# Heavy- and Light-Chain Substitutions at a ThiS Family Protein Surface

## The site and the starting antibody

An aspartate in a short loop, just after a glycine, gives this site its character: an exposed negative charge between two helical stretches. The target was a ThiS family protein from Clostridia, possibly one domain of a longer protein. The binder was an antibody Fv, one heavy and one light variable domain. Everything reported here, structures and binding outcomes alike, was computed by models, and none of it was measured in an experiment.

Target sequence: MNITVQLYPPLKFPDGAEYHQLEVKEGLSIGDLLKRLEAEGAFGDYSYQAVFAMVENDVAINDYILKAGQTVKILLRPAGG

Starting antibody, heavy and light chains: VH: EVQLVESGGGLVQPKGSLKLSCAASGFTFSDFPMNWVRQAPGKGLEWVARIVPDGDSYVTYYADSVKDRFTISRDDSQSMLYLQMNNLKTEDTAMYYCVRGRFKYWGQGTSVTVSS VL: DIQMTQSPASLSASVGETVTITCRASGNIKGYLAWFQQKQGKSPQLLVYNAKTLEDGVPSRFSGSGSGTQYSLKINSLQPEDFGSYYCQHSGGEEMTFGGGTKLEIK

A model of the two together, with the target as the first chain:
């Protein structure tokens, strides 16, 4: 299935695009997506635990199962100290 | 400011053991994967090991050259990274760097010499 | 399991010359490539990340380019402080794979 990933500043893709379309397995969770994106290098120095995801304008928990055609918005968490 | 300070290097005989430490400051340590990278004298950079926070646990990765001999660990409450090196070989002789995440912040390194 | 092939292994150049260092990945790394400078006796320092983005404080005479499997670092108008070793790195994946390095020496 295809999903769209949107990175919010200061996160960015190397090609400068705001959105990337990804082909993923049916049943992929937000947690699995974040681990994959970290492993690809999308979060620079940050672990996936430093970011959070939004789907359909709500914060998505790591266990949330993605559906085809969804857009996942990814942001850095506010600094916790 | 971000600081990474390695320690624990020294001279050790083959088949010996050594534990390296890296003290981190100036950032939220638990937000970042951490790495060890080494450089043999006159040689290039070689990635050694990586540790990624995963909830209350960690995921670890090792270069084939050190797998089953080296153990990467961390103490997020003390902002410390460790490398336990067992069954050391002469080819493990190198400067060992503590590296945050993938590429931006490096420590000064600690020297390990494995020699008879 | 990405391997990085960096060339040349060494390079002699004069102050004011322009040089190019290349790095080839064994597979598509999607622009997740960094360039490092290492001066003798010091830790590596980041020059370029995401193939083309200069790190803050890096002089504009440095530039990164490339995509897919082919990447380059160009140094225009070499200065005395530019001599040292240069490394490319695949900044993605589970392992931080480095190129073999390029030693840049003054002619």
């Amino acid at each position: 299935m295809n999903i769209t990933v949107q990175l919010y500043p200061p996160l960015k893709f190397p090609d400068g695009a705001e959105y990337h379309q990804l082909e993923v397995k049916e049943g992929l969770s937000i947690g699995d997506l974040l681990k994959r994106l970290e492993a690809e290098g999308a979060f620079g120095d940050y672990s996936y635990q430093a970011v959070f995801a939004m789907v359909e304008n709500d914060v998505a928990i790591n266990d949330y199962i993605l559906k085809a055609g969804q857009t996942v918005k990814i942001l850095l968490r506010p600094a916790g100290g | 400011e971000v600081q990474l300070v390695e320690s624990g290097g020294g001279l050790v005989q083959p088949k010996g053991s050594l534990k390296l430490s890296c003290a981190a400051s100036g950032f939220t340590f638990s937000d970042f994967p951490m790495n060890w990278v080494r450089q043999a004298p006159g040689k290039g950079l070689e990635w050694v090991a990586r540790i990624v926070p995963d909830g209350d646990s960690y995921v670890t990765y090792y270069a084939d050259s050190v797998k089953d001999r080296f153990t990467i660990s961390r103490d997020d409450s003390q902002s410390m990274l460790y490398l336990q090196m067992n069954n050391l070989k002469t080819e493990d002789t190198a400067m060992y760097y503590c590296v945050r995440g993938r590429f931006k912040y490096w420590g000064q390194g600690t020297s390990v010499t494995v020699s008879s | 399991d990405i391997q990085m092939t960096q060339s040349p292994a060494s390079l002699s150049a004069s102050v004011g010359e322009t040089v190019t260092i290349t790095c080839r990945a064994s597979g598509n790394i999607k622009g997740y490539l960094a360039w490092f400078q290492q001066k003798q006796g010091k830790s590596p320092q980041l020059l370029v990340y995401n193939a083309k983005t200069l790190e803050d404080g890096v002089p504009s005479r440095f530039s990164g380019s490339g995509s897919g499997t082919q990447y380059s670092l160009k140094i225009n108008s070499l200065q005395p402080e530019d001599f040292g070793s240069y490394y490319c790195q695949h900044s993605g994946g589970e392992e931080m794979t480095f190129g073999g390095g390029t030693k840049l020496e003054i002619k």

Residues are numbered sequentially along each chain, not by an antibody scheme. The aspartate is target D45. In the starting model, heavy R100 formed a salt bridge with it, while heavy F32 and F103 lay close by. Heavy D54 paired with target K35 and hydrogen-bonded to target Y48. On the light chain, K30 paired with target E40, Y32 covered target P14 and the E40–A42 stretch, and G93 shared a backbone hydrogen bond with target A39.

## The aspartate loop and its flanks

The first mutant combined heavy F32Y in CDR-H1 with light T53K in CDR-L2 and light G92T in CDR-L3. I'd call this combination a clear loser for binding the target, as predicted against the starting template. Heavy F32 had rested on target D45 and Y46, light T53 had grazed target K12, and light G92 had lightly met A39–G41. The mutant's placement was too uncertain to give new contacts. Lysine at light 53 may have repelled target K12, but the three effects were not separated. The template stayed unchanged.

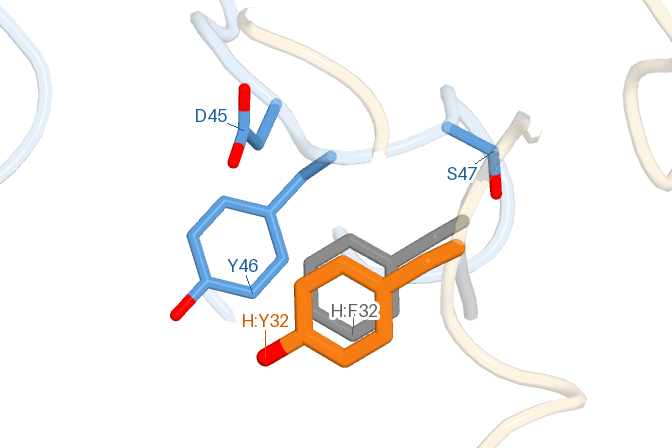
Heavy F32Y near target D45, Y46 and S47, with the old side chain in gray, the new one in orange and the target in blue, laid onto the earlier pose. Only one of the repeated predictions is pictured each time, with dashes for its possible hydrogen bonds; the discussion ignores those that don't recur across predictions.

The second mutant carried heavy D54T in CDR-H2 and light G31L in CDR-L1. The thing to know about this pair is that it left the predicted interaction with the target about as it was. Heavy T54 lost the salt bridge with K35 and the hydrogen bond to Y48, yet still lay against Y48. Light L31 gained contact with target P14 and D15, whereas light K30 lost its link to E40. New nonpolar contact may have offset the lost charge pairing. The template was retained.

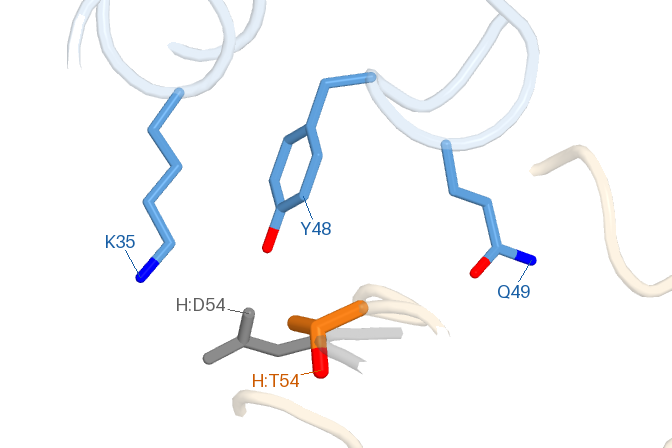
Heavy D54T beside target K35, Y48 and Q49.

Next came light T53R in CDR-L2 with light G93L in CDR-L3. With both substitutions, the binder likely ranked far below the template, according to the prediction. Light T53 had only skimmed target K12, while light G93 had hydrogen-bonded backbone to backbone with A39. No dependable placement emerged for either replacement. Leucine's bulk may have been hard to fit where glycine had none, though arginine near K12 could also have contributed. Neither change was kept.

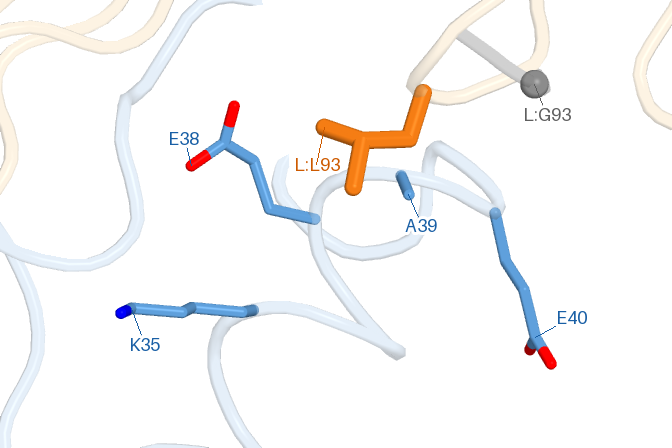
Light G93L near target E38, A39 and E40, laid onto the earlier pose.

Heavy F32Y was then paired with heavy K104G in CDR-H3. Should both be made, recognition of the target was predicted to improve, and the pair became the new template. Heavy Y32 kept its predecessor's contacts with D45 and Y46. Heavy G104 gained a backbone hydrogen bond to D45, where K104 had made only slight contact, and F103 now also lay against D45. Heavy R100 lost its salt bridge with D45, so that link was not needed for the gain. Glycine's small size may have allowed a closer backbone approach, but the two substitutions were not tested apart.

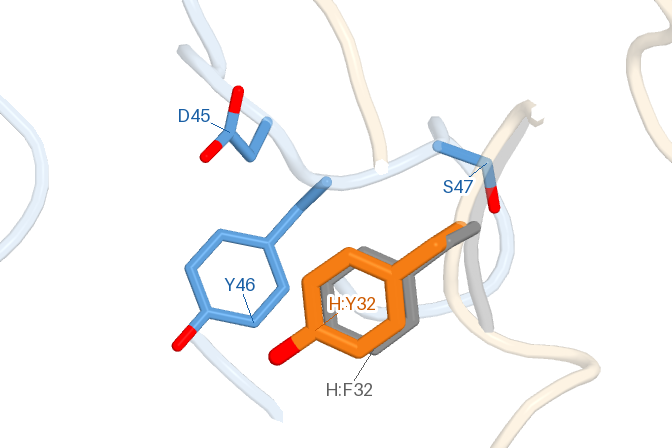
Heavy F32Y with target D45, Y46 and S47.

Heavy D54A and G55D, neighbours in CDR-H2, followed. The binder with this pair should bind the target less avidly than the template, by prediction. Heavy D54 had paired with K35 and hydrogen-bonded to Y48; A54 offered only a backbone hydrogen bond to Q49. Heavy D55 added hydrogen bonds to Y48 and Q49, but light K30 and T53 lost their links to E40 and K12. Alanine cannot replace aspartate's charge, a likely part of the loss. The template did not change.

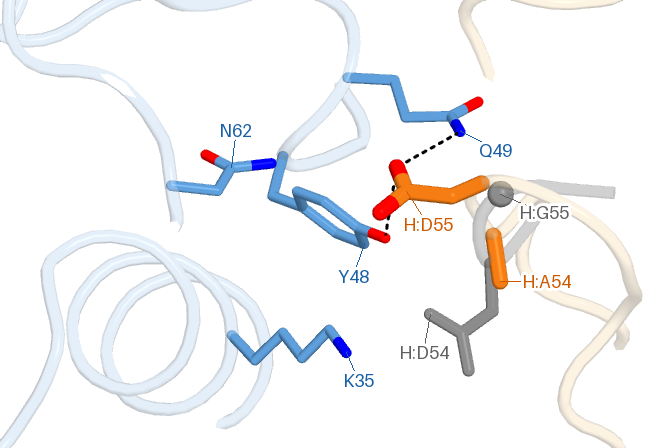
Heavy D54A and G55D around target K35, Y48 and Q49.

## The light-chain side and the contacts opposite

Light K30F in CDR-L1 was combined with light E94M in CDR-L3. Predicted affinity for the target, with the template as reference, decreased. Light K30 had formed a salt bridge with E40; F30 made only slight contact with P14. Light M94 reached A39, where E94 had no steady partner, and heavy R100 regained its salt bridge with D45. These gains did not compensate. Phenylalanine's lack of charge next to E40 is a plausible reason. The substitutions were not carried forward.

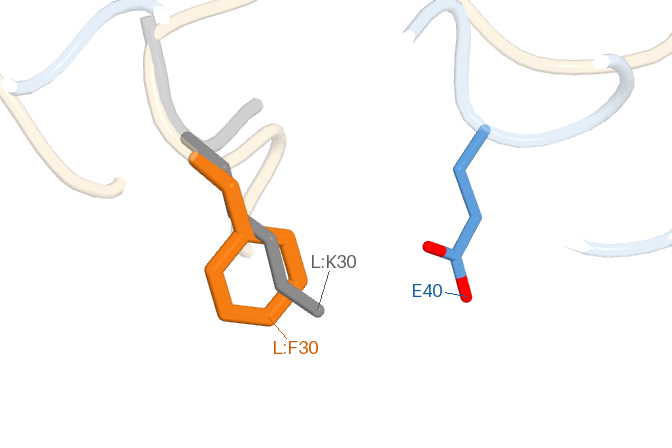
Light K30F facing target E40.

The next mutant joined heavy G101K in CDR-H3 to light Y32M in CDR-L1. I'd call this pair a heavy loser for binding the target, on the model's prediction. Heavy G101 had made light contact with D45, and light Y32 had covered P14, E40, G41 and A42. The new arrangement could not be modelled reliably. Methionine lacks tyrosine's aromatic ring, which may have weakened that cover, but the lysine's share remains unknown. The template stood.

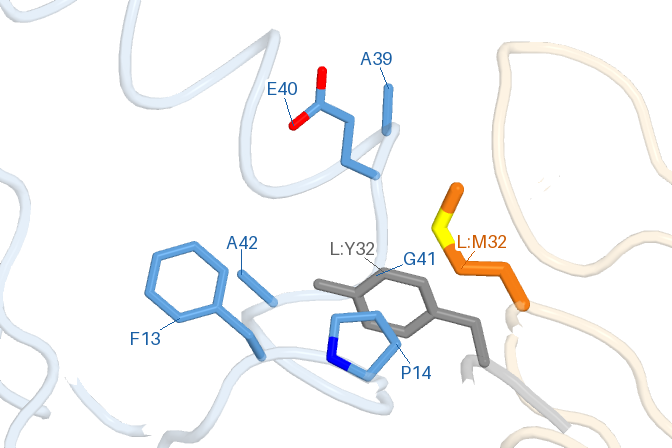
Light Y32M near target P14, E40, G41 and A42.

Heavy F103H in CDR-H3 was tested with light N50D in CDR-L2. The thing to know about the pair is that it left the predicted interaction with the target nearly unaltered. Heavy H103 kept the backbone hydrogen bond to D45 but lost side-chain contact with G44 and D45. Light D50 exchanged a hydrogen bond to the backbone of K12 for a salt bridge with K12, a natural match of opposite charges, and still touched P14. Elsewhere, heavy D31 gained a salt bridge with target R77 as light K30 lost the one with E40. The template was left as it was.

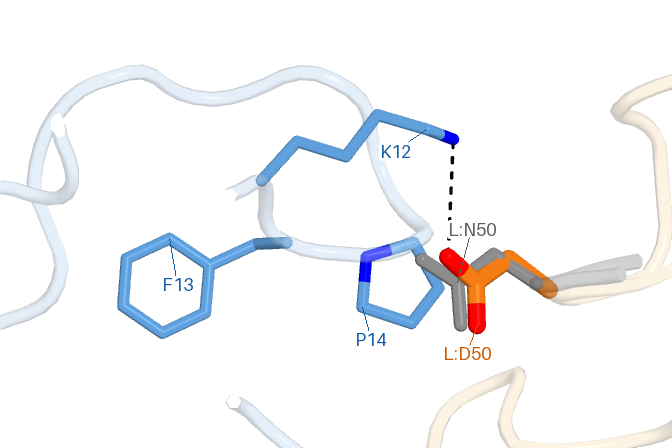
Light N50D near target K12, F13 and P14.

Heavy D54E in CDR-H2 accompanied light G93H in CDR-L3. With these changes, the binder likely ranked far below the template, as modelled. Heavy D54 had held K35 and Y48, and light G93 had held the backbone of A39. No trustworthy pose was available to show what replaced those contacts. Glutamate retains the negative charge, so charge loss cannot be the reason; its extra length, or the histidine's bulk, may have been disruptive. Neither substitution was adopted.

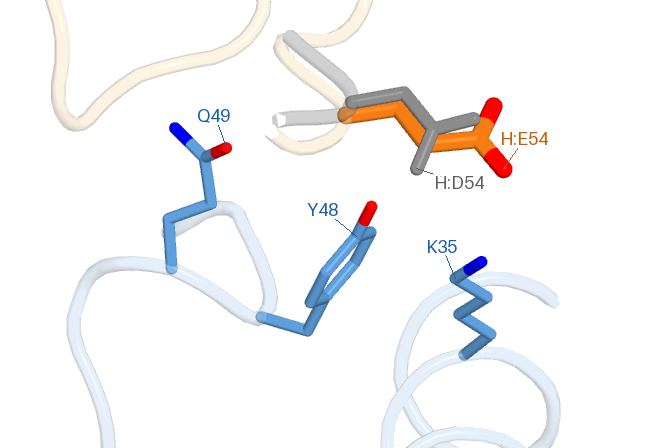
Heavy D54E beside target K35, Y48 and Q49, laid onto the earlier pose.

The following mutant held heavy F103E in CDR-H3 plus light G31Y and Y32L in CDR-L1. Should all three be made, recognition of the target was predicted to deteriorate badly. Heavy F103 had lain against G44 and D45, light G31 had touched P14 slightly, and light Y32 had covered P14 and E40–A42. The model gave no firm replacement contacts. A glutamate beside D45 would bring like charges together, a plausible but unisolated cause. The template persisted.

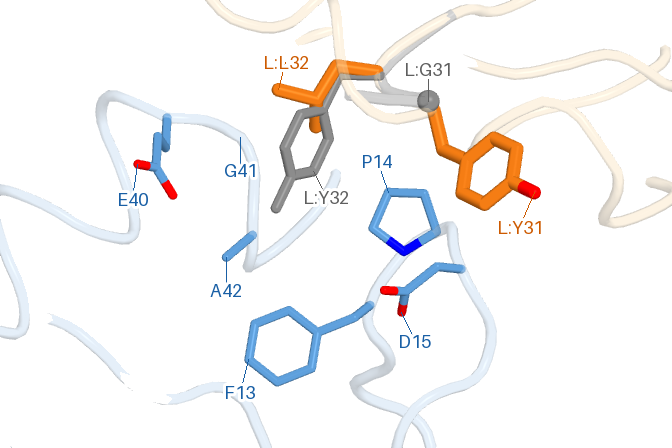
Light G31Y and Y32L near target P14, D15, E40 and G41, laid onto the earlier pose.

## The heavy-chain loops

Heavy P53N in CDR-H2 was paired with heavy F103Y in CDR-H3. The binder with both should bind the target more avidly than the template, by prediction, and it became the new template. Heavy N53 still made only light contact with Y48 and Q49, losing a slight touch on S47. Heavy Y103 preserved F103's contacts with G44 and D45, including the backbone hydrogen bond to D45. The listed contacts do not explain the gain, nor show which substitution produced it.

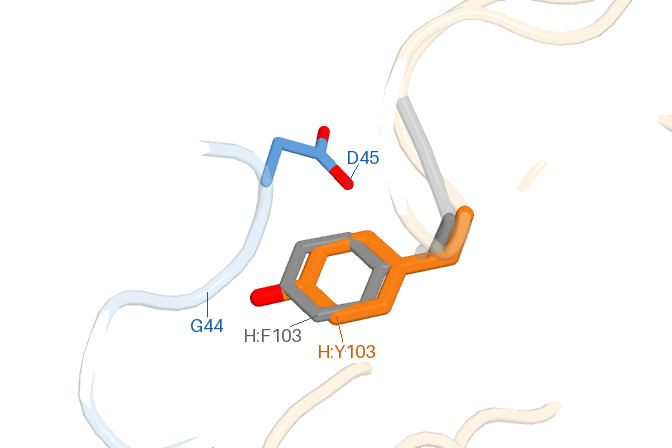
Heavy F103Y beside target G44 and D45.

Light N50P in CDR-L2 and light S91D in CDR-L3 came next. Predicted affinity for the target, with the template as reference, decreased sharply. Light N50 had rested on P14, and light S91 had made slight contact with G41. The mutant's binding position was unresolved. Proline cannot offer asparagine's polar side chain, but whether that mattered, or the new aspartate did, remains open. The template was kept.

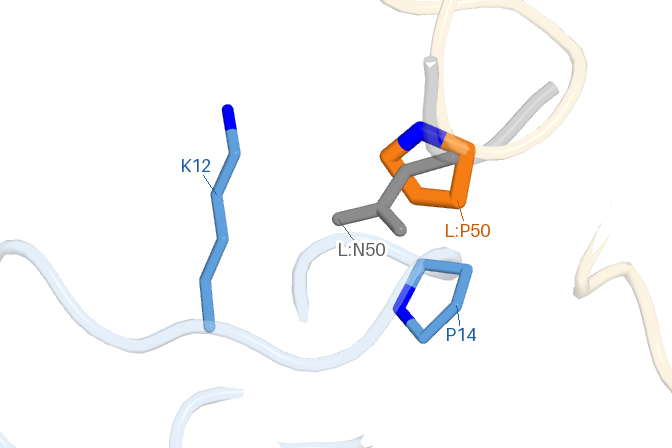
Light N50P near target K12 and P14, laid onto the earlier pose.

Heavy D31M in CDR-H1 was joined by heavy R100N in CDR-H3. I'd call this pair a marked loser for binding the target, again as a prediction. Yet heavy M31 retained both backbone hydrogen bonds with S47 and the contact with A50, and N100 touched D45 as lightly as R100 had. The contacts therefore do not explain the large drop. Both positions reverted to the template.

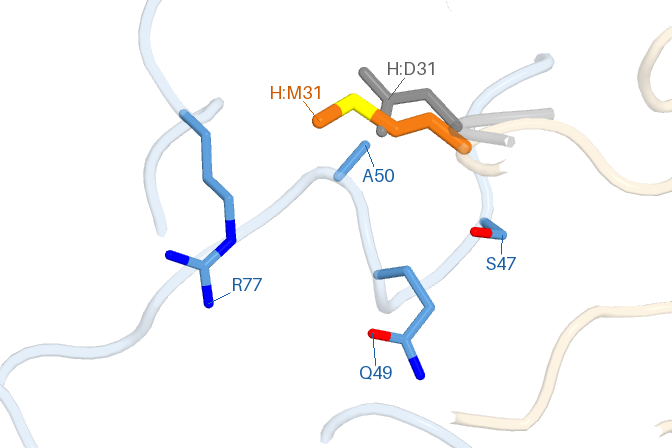
Heavy D31M near target S47, Q49, A50 and R77.

Two neighbouring CDR-H3 substitutions, heavy Y103D and G104K, were then made together. The thing to know about them is that they greatly weakened the predicted interaction with the target. Heavy Y103 had lain against G44 and D45, and both residues had given backbone hydrogen bonds to D45. No settled pose showed whether any of this survived. Aspartate near D45 probably introduced repulsion, although the return of lysine at 104 may also have hurt. The template remained in place.

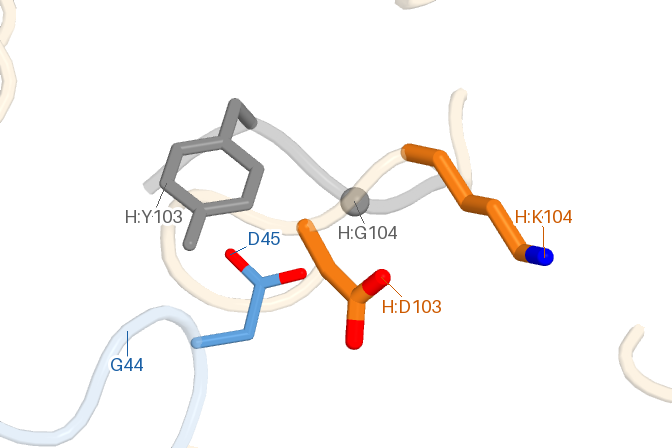
Heavy Y103D and G104K around target G44 and D45, laid onto the earlier pose.

Heavy Y32R in CDR-H1 was combined with heavy R102L in CDR-H3. With both, the binder likely ranked far below the template, in the model's estimate. Heavy Y32 had rested on D45 and Y46. Heavy R102 had hydrogen-bonded through its side chain to the backbones of E38 and A39, lain against G41 and made a backbone hydrogen bond to D45. The new contacts were indeterminate. Leucine cannot make R102's side-chain hydrogen bonds, a likely contributor. Neither change advanced.

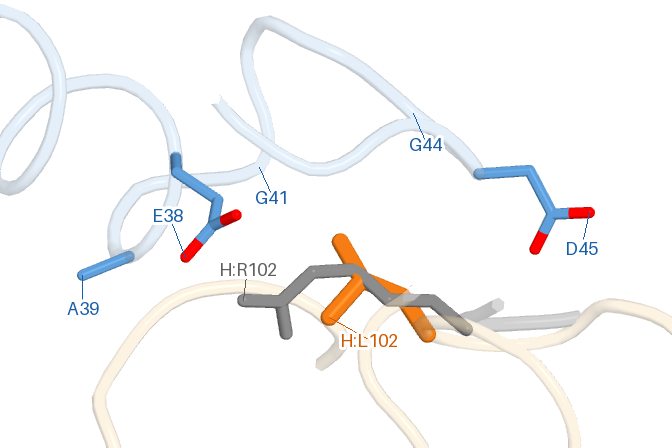
Heavy R102L near target E38, A39, G41 and D45.

Heavy D54I in CDR-H2 accompanied heavy Y103L in CDR-H3. Should both be made, recognition of the target was predicted to deteriorate severely. The template's D54 had engaged K35 and Y48, while Y103 had covered G44 and D45. The replacements could not be placed with confidence. Isoleucine removes the charge facing K35 and leucine removes an aromatic ring; either may have contributed. The template was unchanged.

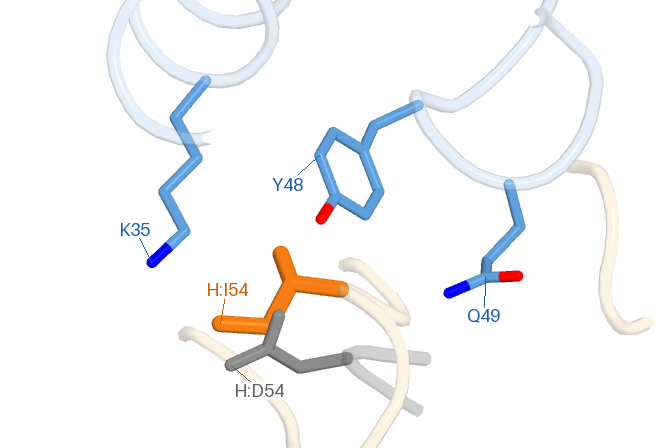
Heavy D54I beside target K35, Y48 and Q49.

Heavy S30F in CDR-H1, heavy V52I in CDR-H2 and light E55K in CDR-L2 formed the next mutant. The binder with all three should bind the target more avidly than the template, by prediction, and they were carried forward. Heavy F30 now lay against Q49 and I52 against Y48, where S30 and V52 had made only slight contact. Heavy D54 also gained contact with Y48. Light K55, like E55, had no steady target partner. The larger nonpolar side chains probably helped by covering more surface, though no single substitution was isolated.

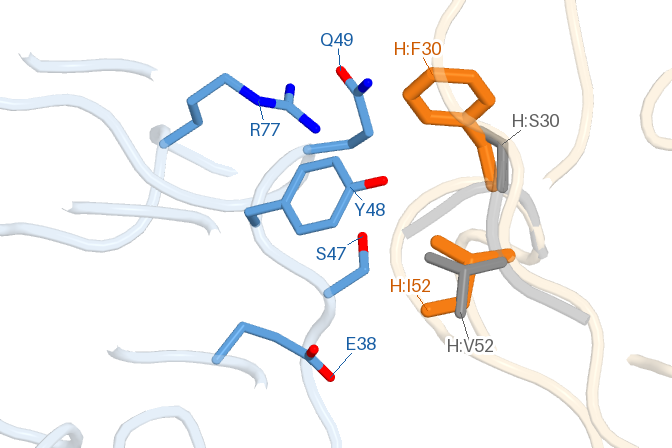
Heavy S30F and V52I near target S47, Y48 and Q49.

Finally, heavy G101R in CDR-H3 was tested with light G93A in CDR-L3. Predicted affinity for the target, with the template as reference, decreased greatly. Heavy G101 had made slight contact with D45, and light G93 had kept its backbone hydrogen bond with A39. The pose was again unreliable. Arginine's charge suits D45, so its size is the likelier problem, if the light-chain alanine was not responsible. Both substitutions were left out.

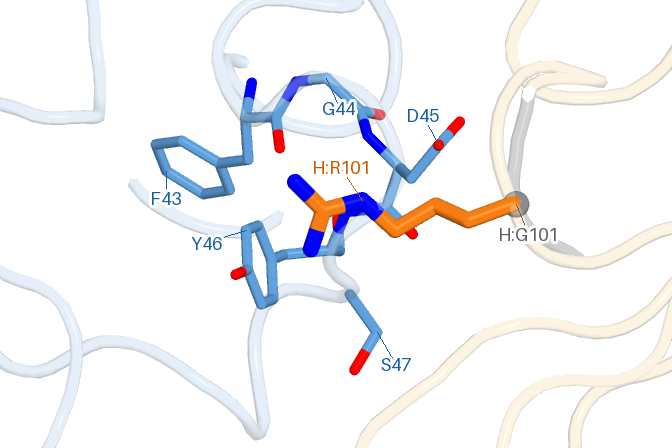
Heavy G101R near target G44, D45 and Y46, laid onto the earlier pose.

The overall best was therefore the mutant with heavy S30F, F32Y, V52I, P53N, F103Y and K104G plus light E55K. It was predicted to bind far better than the starting antibody, with moderate confidence in its modelled interface.

Final antibody, heavy and light chains: VH: EVQLVESGGGLVQPKGSLKLSCAASGFTFFDYPMNWVRQAPGKGLEWVARIINDGDSYVTYYADSVKDRFTISRDDSQSMLYLQMNNLKTEDTAMYYCVRGRYGYWGQGTSVTVSS VL: DIQMTQSPASLSASVGETVTITCRASGNIKGYLAWFQQKQGKSPQLLVYNAKTLKDGVPSRFSGSGSGTQYSLKINSLQPEDFGSYYCQHSGGEEMTFGGGTKLEIK

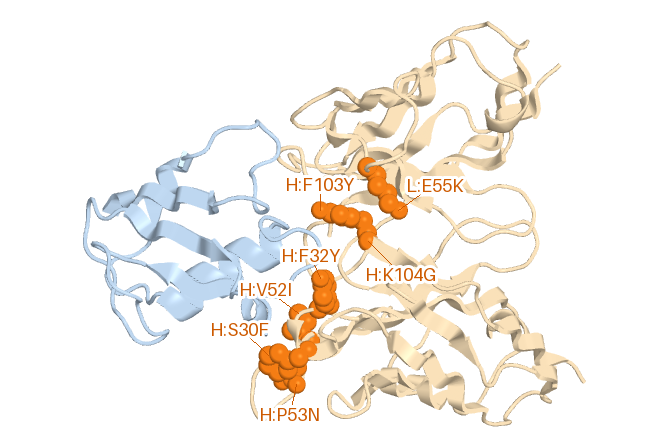
The whole final complex, with the target in pale blue, the binder in pale orange and the side chains that differ from the start as orange spheres.

## What this target wants from a binder

Around target D45, the predictions favor an aromatic residue at heavy 32 and 103, with tyrosine present at both in the best design. Histidine at 103 was tolerated in its pair; acids and leucine there appeared only in strongly disfavored combinations. Glycine at heavy 104 accompanied a gain, and lysine or arginine at heavy 101 accompanied large losses. Heavy R102 is worth keeping for its links to E38 and D45.

Near K35 and Y48, aspartate at heavy 54 is the safest choice. Threonine was tolerated alongside a light-chain change, while alanine, glutamate and isoleucine all came with losses. Larger nonpolar side chains at heavy 30 and 52 look useful beside Q49 and Y48.

On the light chain, the predictions favor glycine at 93, since leucine, histidine and alanine all accompanied large losses. They also favor tyrosine at 32 over methionine or leucine, and avoiding lysine or arginine at 53, near K12. Lysine at 30 suits E40, but two mutants that lost this salt bridge held level, so it is helpful rather than decisive. Asparagine or aspartate can serve at 50; proline is a risk. Because every mutant combined substitutions, these remain preferences, not isolated effects.